Q: The target is a CopY family transcriptional regulator from Euryarchaeota.

Target sequence: MDIGFLEKELMEILWKMGKADARDVYEELRKKRRTTYSTINTTLVRLYEKGLLEREQIKSRGGFKYIYHPAKSKKEFEEKSVKETLLNLFRKFEDTTVSYLSESLEEDEEEIKKLKRKLEEEMKDD

Starting minibinder: SSKEETKREMKQIIIMIKILEILLEALKENAEEYSPDLVKKVAEVIKKLIDKLIKKLEKEAKKA

Modelled complex:
Amino acid sequence: MDIGFLEKELMEILWKMGKADARDVYEELRKKRRTTYSTINTTLVRLYEKGLLEREQIKSRGGFKYIYHPAKSKKEFEEKSVKETLLNLFRKFEDTTVSYLSESLEEDEEEIKKLKRKLEEEMKDD
Amino acid sequence: SSKEETKREMKQIIIMIKILEILLEALKENAEEYSPDLVKKVAEVIKKLIDKLIKKLEKEAKKA
Repeated sequence: MDIGFLEKELMEILWKMGKADARDVYEELRKKRRTTYSTINTTLVRLYEKGLLEREQIKSRGGFKYIYHPAKSKKEFEEKSVKETLLNLFRKFEDTTVSYLSESLEEDEEEIKKLKRKLEEEMKDD
Repeated sequence: SSKEETKREMKQIIIMIKILEILLEALKENAEEYSPDLVKKVAEVIKKLIDKLIKKLEKEAKKA
């Protein structure tokens, strides 16, 4: 999954902090650049709705608040994003790749598809 | 024969390298669909696989 610049900044903060409420994240980002609490809070909710953050509701002064934490580690997120992108490229360009190589190398299309699947399996295990 | 088996293995490795080269070109031609960091990381994975296959090809060539 590819995400926007602000979304990535907030994920980086949360991967560093482990977990935080919206105030904590806002205070951390404003050290680097101008922002608003409303923008940060809205973006955290969006990340939660996308499944990139989890949250827990806790009792707070005057009501409740959410504590956010990443659903997956930074390493896990990046590995998943790379794998998904690579598999999508394989899928999107399969017909073109198989046809070109079958013709240029005089190989059976089924043999080329077999070797492509072998490569895909090596990528999943890495 | 063992010589014919080696030629078949080398041909299969060459085809896999060509598949990856096509994929790397597709990534570059469609780079605007992804963040620069993601493009870089995906390209590094593809190049690493190509390098691994080239080394395997060289090993098979020594058997011939």

A: All structures and binding effects discussed here are predicted by computation, not measured in a laboratory.

Q: Suppose the binder carries isoleucine 22 to leucine and serine 35 to tyrosine. Does it become a poorer binder?

A: Yes, it is predicted to be far poorer. In the starting design, Ile22 in the first helix nestles against the target's Thr97, Tyr100 and Leu101, while Ser35 in the loop makes a backbone hydrogen bond to target Asp2. The variant cannot be placed reliably on the target. Altered branching or a bulkier loop could spoil the fit, but their effects cannot be separated. The starting design remains the running best.

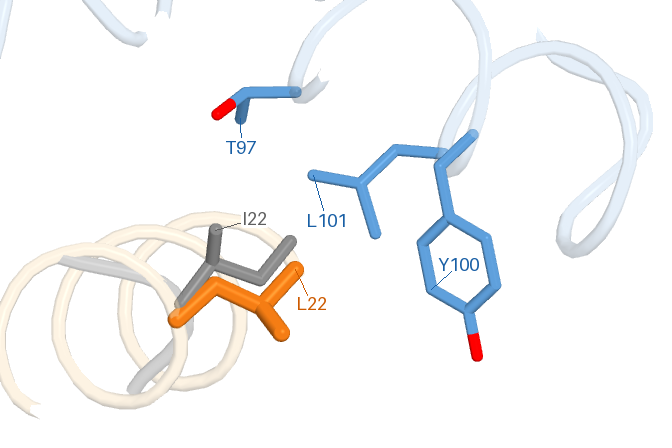
Isoleucine 22 to leucine, overlaid on the earlier pose, with the old side chain gray, the new one orange, and target Thr97, Tyr100 and Leu101 blue. These views use one predicted model apiece and draw its polar contacts as dashes; the text follows the consensus of the predictions, so the two can differ.

Q: Is binding preserved, improved or reduced following valine 45 to alanine?

A: Improved, in the prediction. Val45, in the binder's second helix, rests against target Val82, which alanine only grazes. Binder Gln12 also loses its hydrogen bond to target Glu111, so the contacts do not explain the gain. Ala45 is carried forward.

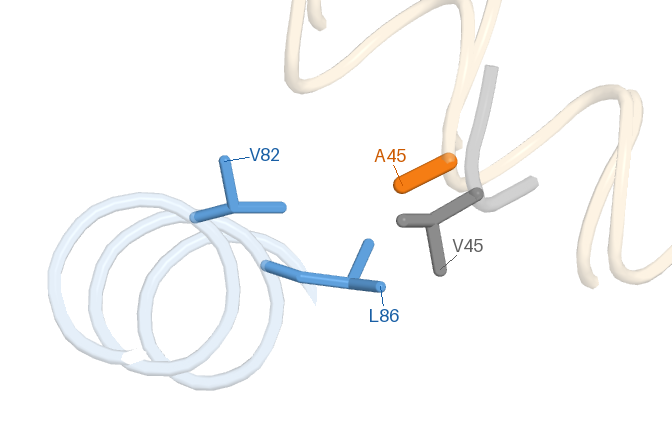
Valine 45 to alanine, beside target Val82 and Leu86.

Q: Should the valine 42 to threonine variant be considered a downgrade from the running best?

A: No, it is predicted to be essentially a lateral move. Threonine resembles valine in shape, with a hydroxyl replacing a methyl. At this second-helix position it keeps contact with target Thr85 but lets go of Val82. Elsewhere, binder Gln12 regains its hydrogen bond, while binder Asp37 loses its salt bridge to target Lys8. The variant is set aside.

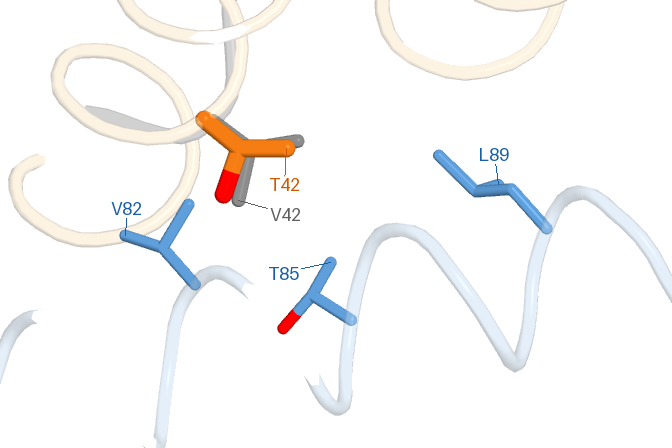
Valine 42 to threonine, near target Val82, Thr85 and Leu89.

Q: Would the valine 42 to proline variant bind better or worse than the running best?

A: Far worse, by prediction, and it is dropped. Proline still touches target Val82 and Thr85, but the binder's Lys18, Tyr34 and Leu38 lose contact with target Leu101, Thr85 and Ser81, respectively. Proline lacks the backbone hydrogen that a helix uses for bonding, so it may distort the second helix and disturb packing farther away.

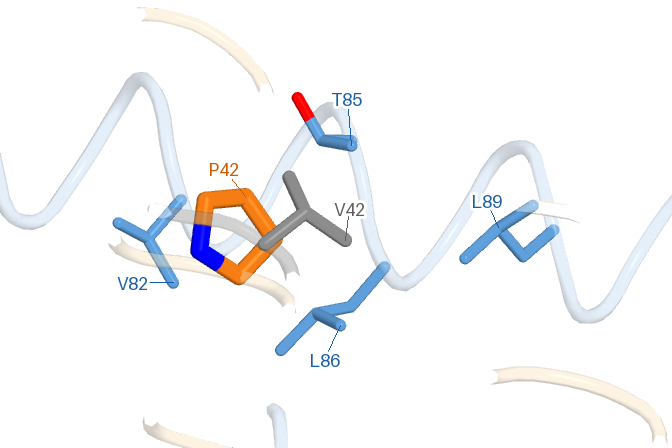
Valine 42 to proline, with target Val82, Thr85, Leu86 and Leu89.

Q: Up, down or flat: how does leucine 38 to glutamate with valine 42 to tryptophan affect binding?

A: Predicted binding goes sharply down. In the running best, binder Leu38 lies against target Asp2 and Ser81, and binder Val42 against target Val82 and Thr85. The variant has no dependable bound arrangement. Glutamate may be repelled by Asp2, and tryptophan may be too large for valine's space. Neither edit is kept.

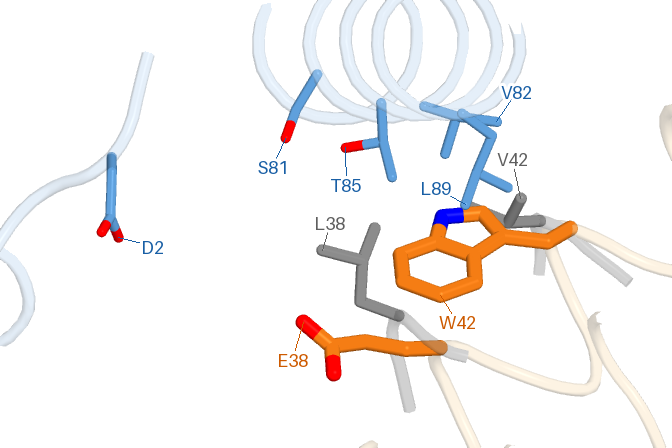
Valine 42 to tryptophan and leucine 38 to glutamate, near target Asp2, Ser81, Val82 and Thr85.

Q: If we change glutamine 12 to isoleucine, do we lose affinity?

A: Yes, computed affinity falls steeply, so Gln12 stays. Either side chain reaches from the first helix to target Leu115, and binder Met16 even gains contact with target Lys118. The contacts leave the loss unexplained. A polar residue may suit this spot near target Glu111, although the running best also lacks the hydrogen bond to it.

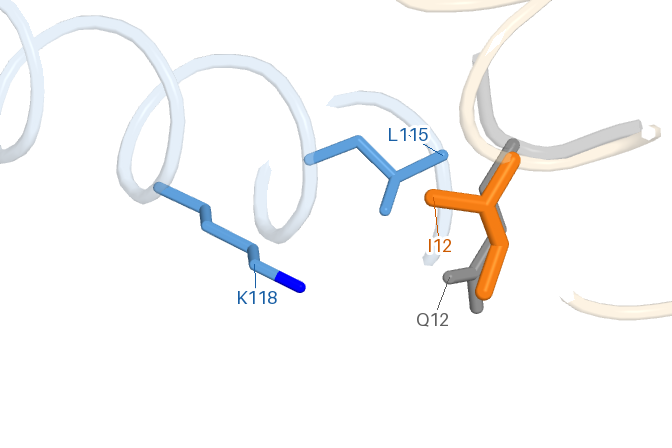
Glutamine 12 to isoleucine, beside target Leu115 and Lys118.

Q: Suppose methionine 16 to proline is present. Is this a poorer binder?

A: No, it is expected to be about as good as before. Binder Met16 leans on target Leu115 and Leu119. Proline hardly reaches them, and binder Ile19 loses touch with that same Leu119. Such tolerance is surprising within a helix, and suggests that methionine's packing is dispensable. The running best is unchanged.

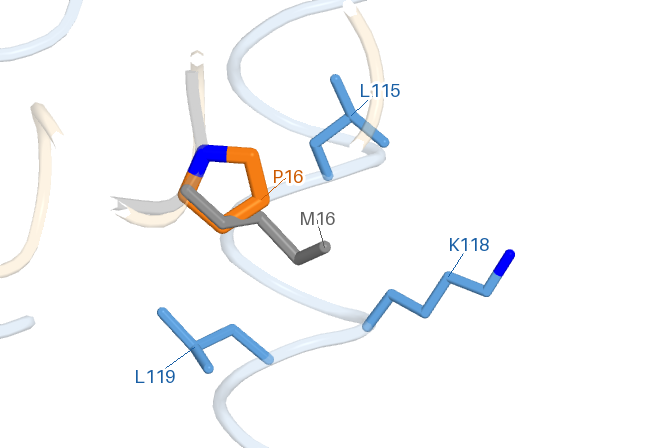
Methionine 16 to proline, with target Leu115, Lys118 and Leu119.

Q: Is binding preserved, improved or reduced following lysine 11 to proline and leucine 23 to phenylalanine?

A: Greatly reduced, as modelled, so both first-helix edits are discarded. Lys11 forms a salt bridge with target Glu107, whereas proline makes no lasting contact. Phe23 keeps leucine's contacts with target Leu89 and Phe90 and adds Phe93 and Thr97. The lost charge pair, a strained helix or crowding by the ring could each contribute.

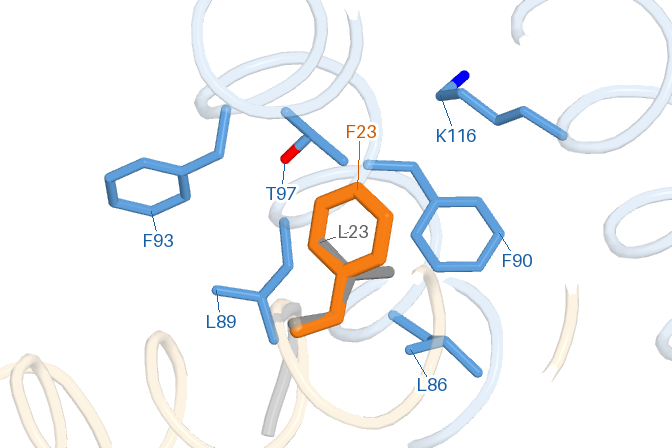
Leucine 23 to phenylalanine, among target Leu89, Phe90, Phe93 and Thr97.

Q: Does leucine 24 to arginine with lysine 41 to leucine count as a downgrade?

A: Yes, a large predicted downgrade. Leu24, in the binder's first helix, has no consistent target partner, while Lys41, in the second, forms a salt bridge with target Glu78. Leucine cannot make that bridge, and arginine might disturb the binder's own packing. The variant's placement is too uncertain to tell what happens, and it is not adopted.

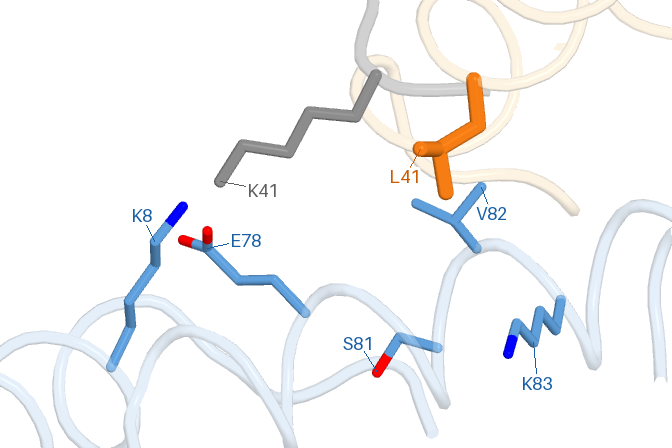
Lysine 41 to leucine, overlaid on the earlier pose, near target Lys8, Glu78, Ser81 and Val82.

Q: Would a variant with aspartate 37 to leucine and leucine 38 to tryptophan bind better or worse?

A: Much worse than the running best, according to the prediction. At the start of the binder's second helix, Leu37 gives up aspartate's salt bridge to target Lys8 and finds no replacement. Trp38 keeps target Ser81, trades Asp2 for Val82 and hydrogen bonds to Thr85. The new contacts may not make up for the lost charge pair, or the ring may fit awkwardly. Both edits are left behind.

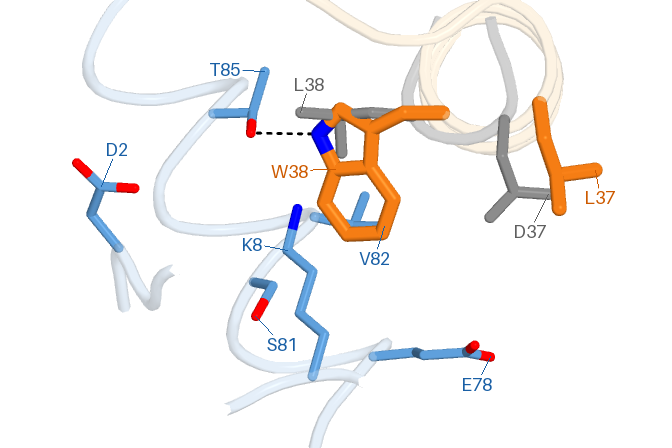
Leucine 38 to tryptophan and aspartate 37 to leucine, with target Asp2, Lys8, Ser81, Val82 and Thr85.

Q: Up, down or flat: what does leucine 49 to alanine do to binding?

A: Flat, in the prediction. Leu49, in the second helix, sits against target Met123, which alanine only brushes. Binder Gln12 recovers its hydrogen bond to target Glu111. Leucine's hydrophobic contact seems to be worth little, or its loss is offset. The running best still differs from the start only by Ala45.

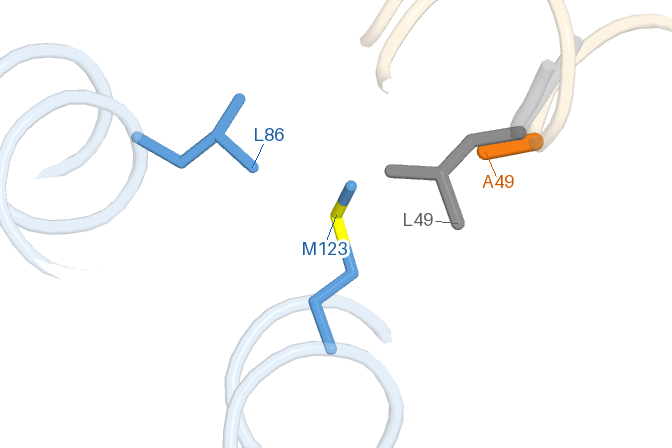
Leucine 49 to alanine, near target Leu86 and Met123.

Q: If we combine valine 42 to threonine with leucine 49 to glutamine, do we lose affinity?

A: No, we gain predicted affinity, and both edits are carried forward. Thr42 keeps target Thr85 and exchanges Val82 for Leu86. Gln49 retains target Met123 and adds a hydrogen bond to Glu122. Farther off, binder Lys11 gains hydrogen bonds to the backbone of target Leu105 and Glu106, though some first-helix packing is lost. Since Thr42 alone changes little, the gain probably comes from glutamine's polar tip or from the edits acting together.

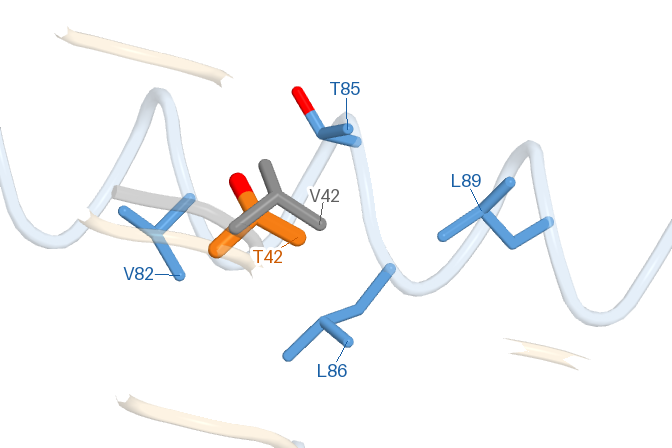
Valine 42 to threonine, beside target Val82, Thr85, Leu86 and Leu89.

Q: Suppose we add isoleucine 15 to phenylalanine and glutamate 33 to glutamine. Does the binder become poorer?

A: Yes, far poorer as modelled, so neither first-helix edit stays. Phe15 touches target Leu105, Glu107 and Leu115, just as isoleucine does. Gln33 turns a salt bridge with target Lys92 into a hydrogen bond. Binder Lys11 also loses its bond to target Glu106, and binder Met16 parts from target Leu115. The ring may displace its neighbours, the missing charge may matter, or both.

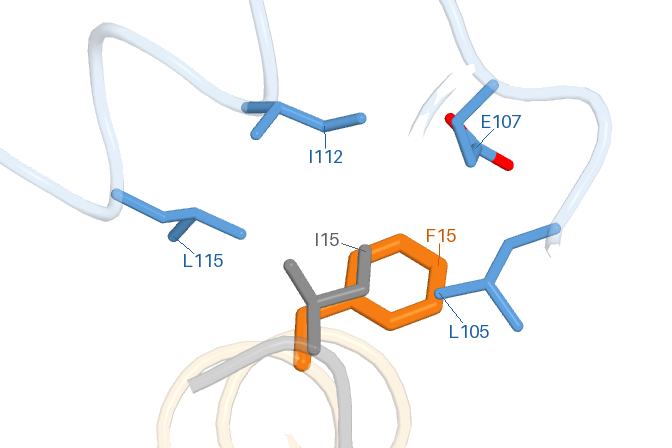
Isoleucine 15 to phenylalanine, among target Leu105, Glu107, Ile112 and Leu115.

Q: Is binding preserved, improved or reduced following alanine 26 to aspartate?

A: Preserved, by prediction. Ala26, in the first helix, only skims target Leu89, and aspartate meets it more fully. A charge beside a hydrophobic residue is often costly, but nearby target Lys92 might soften that cost, although no salt bridge appears. The running best keeps alanine.

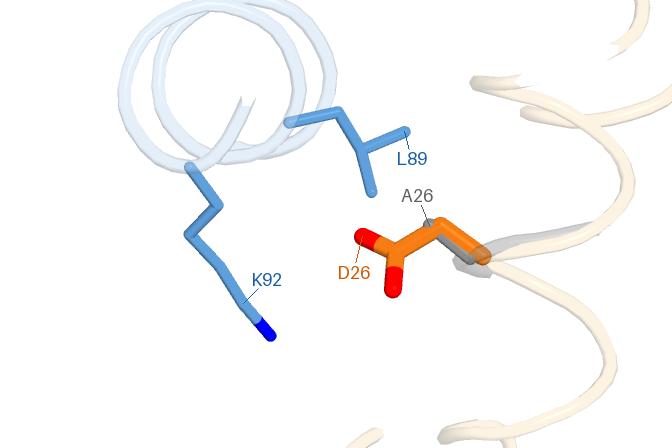
Alanine 26 to aspartate, near target Leu89 and Lys92.

Q: Should lysine 41 to leucine with glutamine 49 to histidine be considered a downgrade?

A: No, it is a predicted upgrade and becomes the running best. Leu41 loses the salt bridge to target Glu78 but stays against that residue. His49 keeps glutamine's links to target Glu122 and Met123, fits more closely against Glu122 and adds a hydrogen bond to Asp126. The first helix regains some packing, while binder Lys11 loses its bonds to the target backbone. Histidine plausibly suits this acidic patch, though neither edit can take sole credit. Leu41 is evidently acceptable here, which casts suspicion on Arg24 in the earlier pairing.

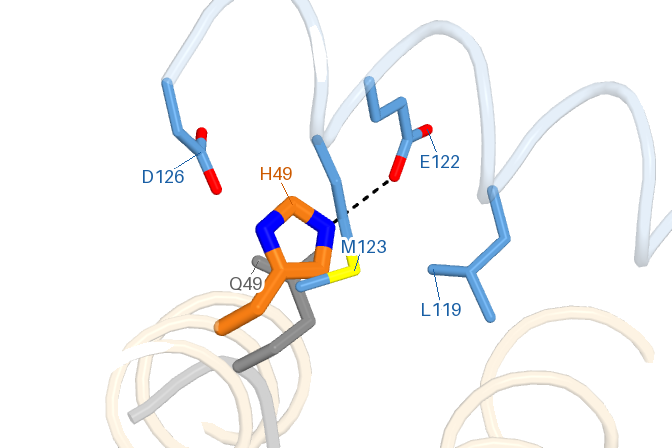
Glutamine 49 to histidine, with target Leu119, Glu122, Met123 and Asp126.

Q: Would the leucine 41 to glutamate variant bind better or worse than the running best?

A: Worse, in the prediction, so Leu41 stays. Glutamate loses leucine's contact with target Glu78 and scarcely reaches Val82, while binder Ser35 loses a hydrogen bond to target Asp2. Repulsion from Glu78 is a likely reason, and it fits with both lysine and leucine being accommodated here.

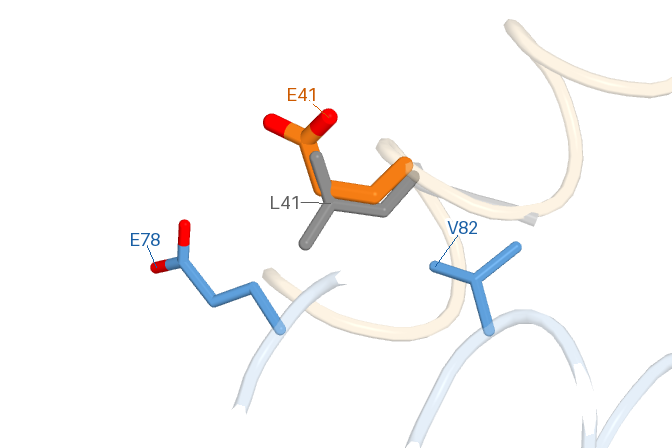
Leucine 41 to glutamate, beside target Glu78 and Val82.

Q: Up, down or flat: how does methionine 16 to arginine with isoleucine 19 to proline affect binding?

A: Down by a wide margin, as computed, and the pair is dropped. In the running best, Met16 touches target Leu119, and Ile19 fits among target Thr97, Lys116 and Leu119. No trustworthy complex emerges for the variant. Proline may remove central packing and bend the first helix, while arginine brings a charge to a hydrophobic surface. The tolerated proline at position 16 hints that position 19 matters more, but it does not clear arginine.

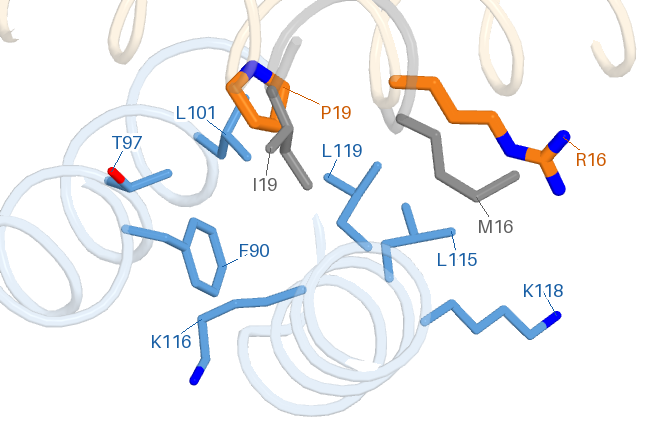
Isoleucine 19 to proline and methionine 16 to arginine, near target Thr97, Leu115, Lys116 and Leu119.

Q: If we change leucine 20 to alanine and histidine 49 to lysine, do we lose affinity?

A: No, predicted affinity holds about level. Leu20, in the first helix, contacts target Leu119 and Met123, while alanine keeps only a faint touch on Leu119. Lys49 replaces histidine's hydrogen bonds with salt bridges to target Glu122 and Asp126, and lies along Leu119, Glu122 and Met123. A gain may cancel a loss, or both edits may be nearly neutral. The running best stands.

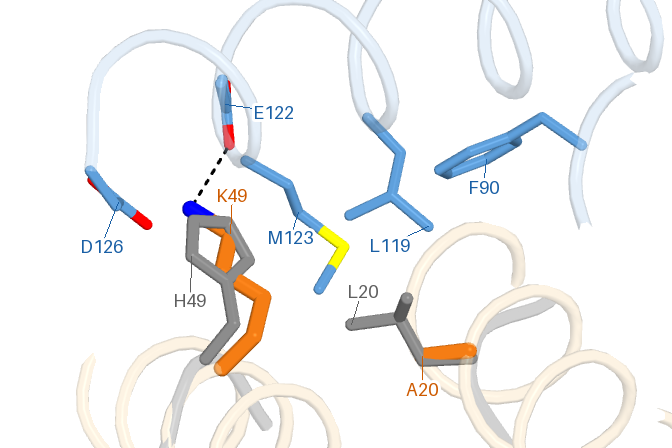
Histidine 49 to lysine and leucine 20 to alanine, with target Leu119, Glu122, Met123 and Asp126.

Q: Which design is best overall?

A: The one with lysine 41 to leucine, valine 42 to threonine, valine 45 to alanine and leucine 49 to histidine, all in the second helix. It is predicted to bind far better than the start, with a confidently modelled interface.

Final sequence: SSKEETKREMKQIIIMIKILEILLEALKENAEEYSPDLVKLTAEAIKKHIDKLIKKLEKEAKKA

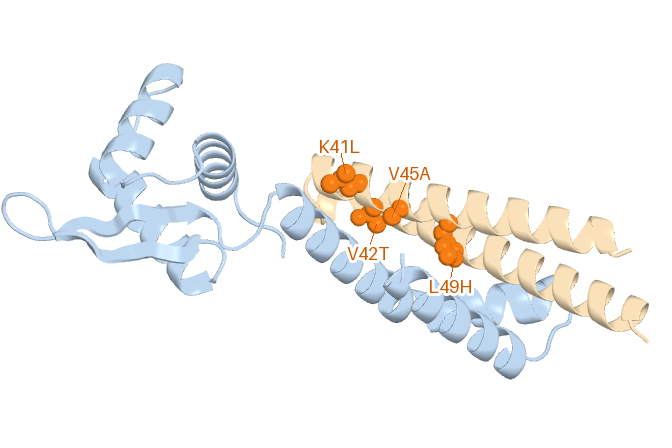
The final complex, with the target pale blue, the binder pale orange and side chains that differ from the start as orange spheres.

Q: What does this target want from a binder?

A: The predictions favor an aliphatic face on the first helix, where binder Ile15, Ile19, Ile22 and Leu23 cover a surface that includes target Leu89, Phe90, Tyr100, Leu101, Leu115 and Leu119. Binder Leu38 and Ile46 extend the packing to target Val82 and Leu86. Around this core, binder Lys11, Glu33 and Asp37 pair with target Glu107, Lys92 and Lys8, respectively. Edits to these residues come only in pairs, and Ile46 is untested, so their individual importance is uncertain. Glutamine is clearly favored over isoleucine at binder position 12.

On the second helix, the predictions favor a small alanine at 45 and, alongside a compact threonine at 42, a hydrogen bond donor at 49 that reaches target Glu122 and Asp126. Leucine or lysine is acceptable at 41. They argue against glutamate at 41 and proline at 42 and, less directly, against proline at 11 or 19 and bulky aromatic replacements in the interface. Binder positions 16 and 26 appear more forgiving.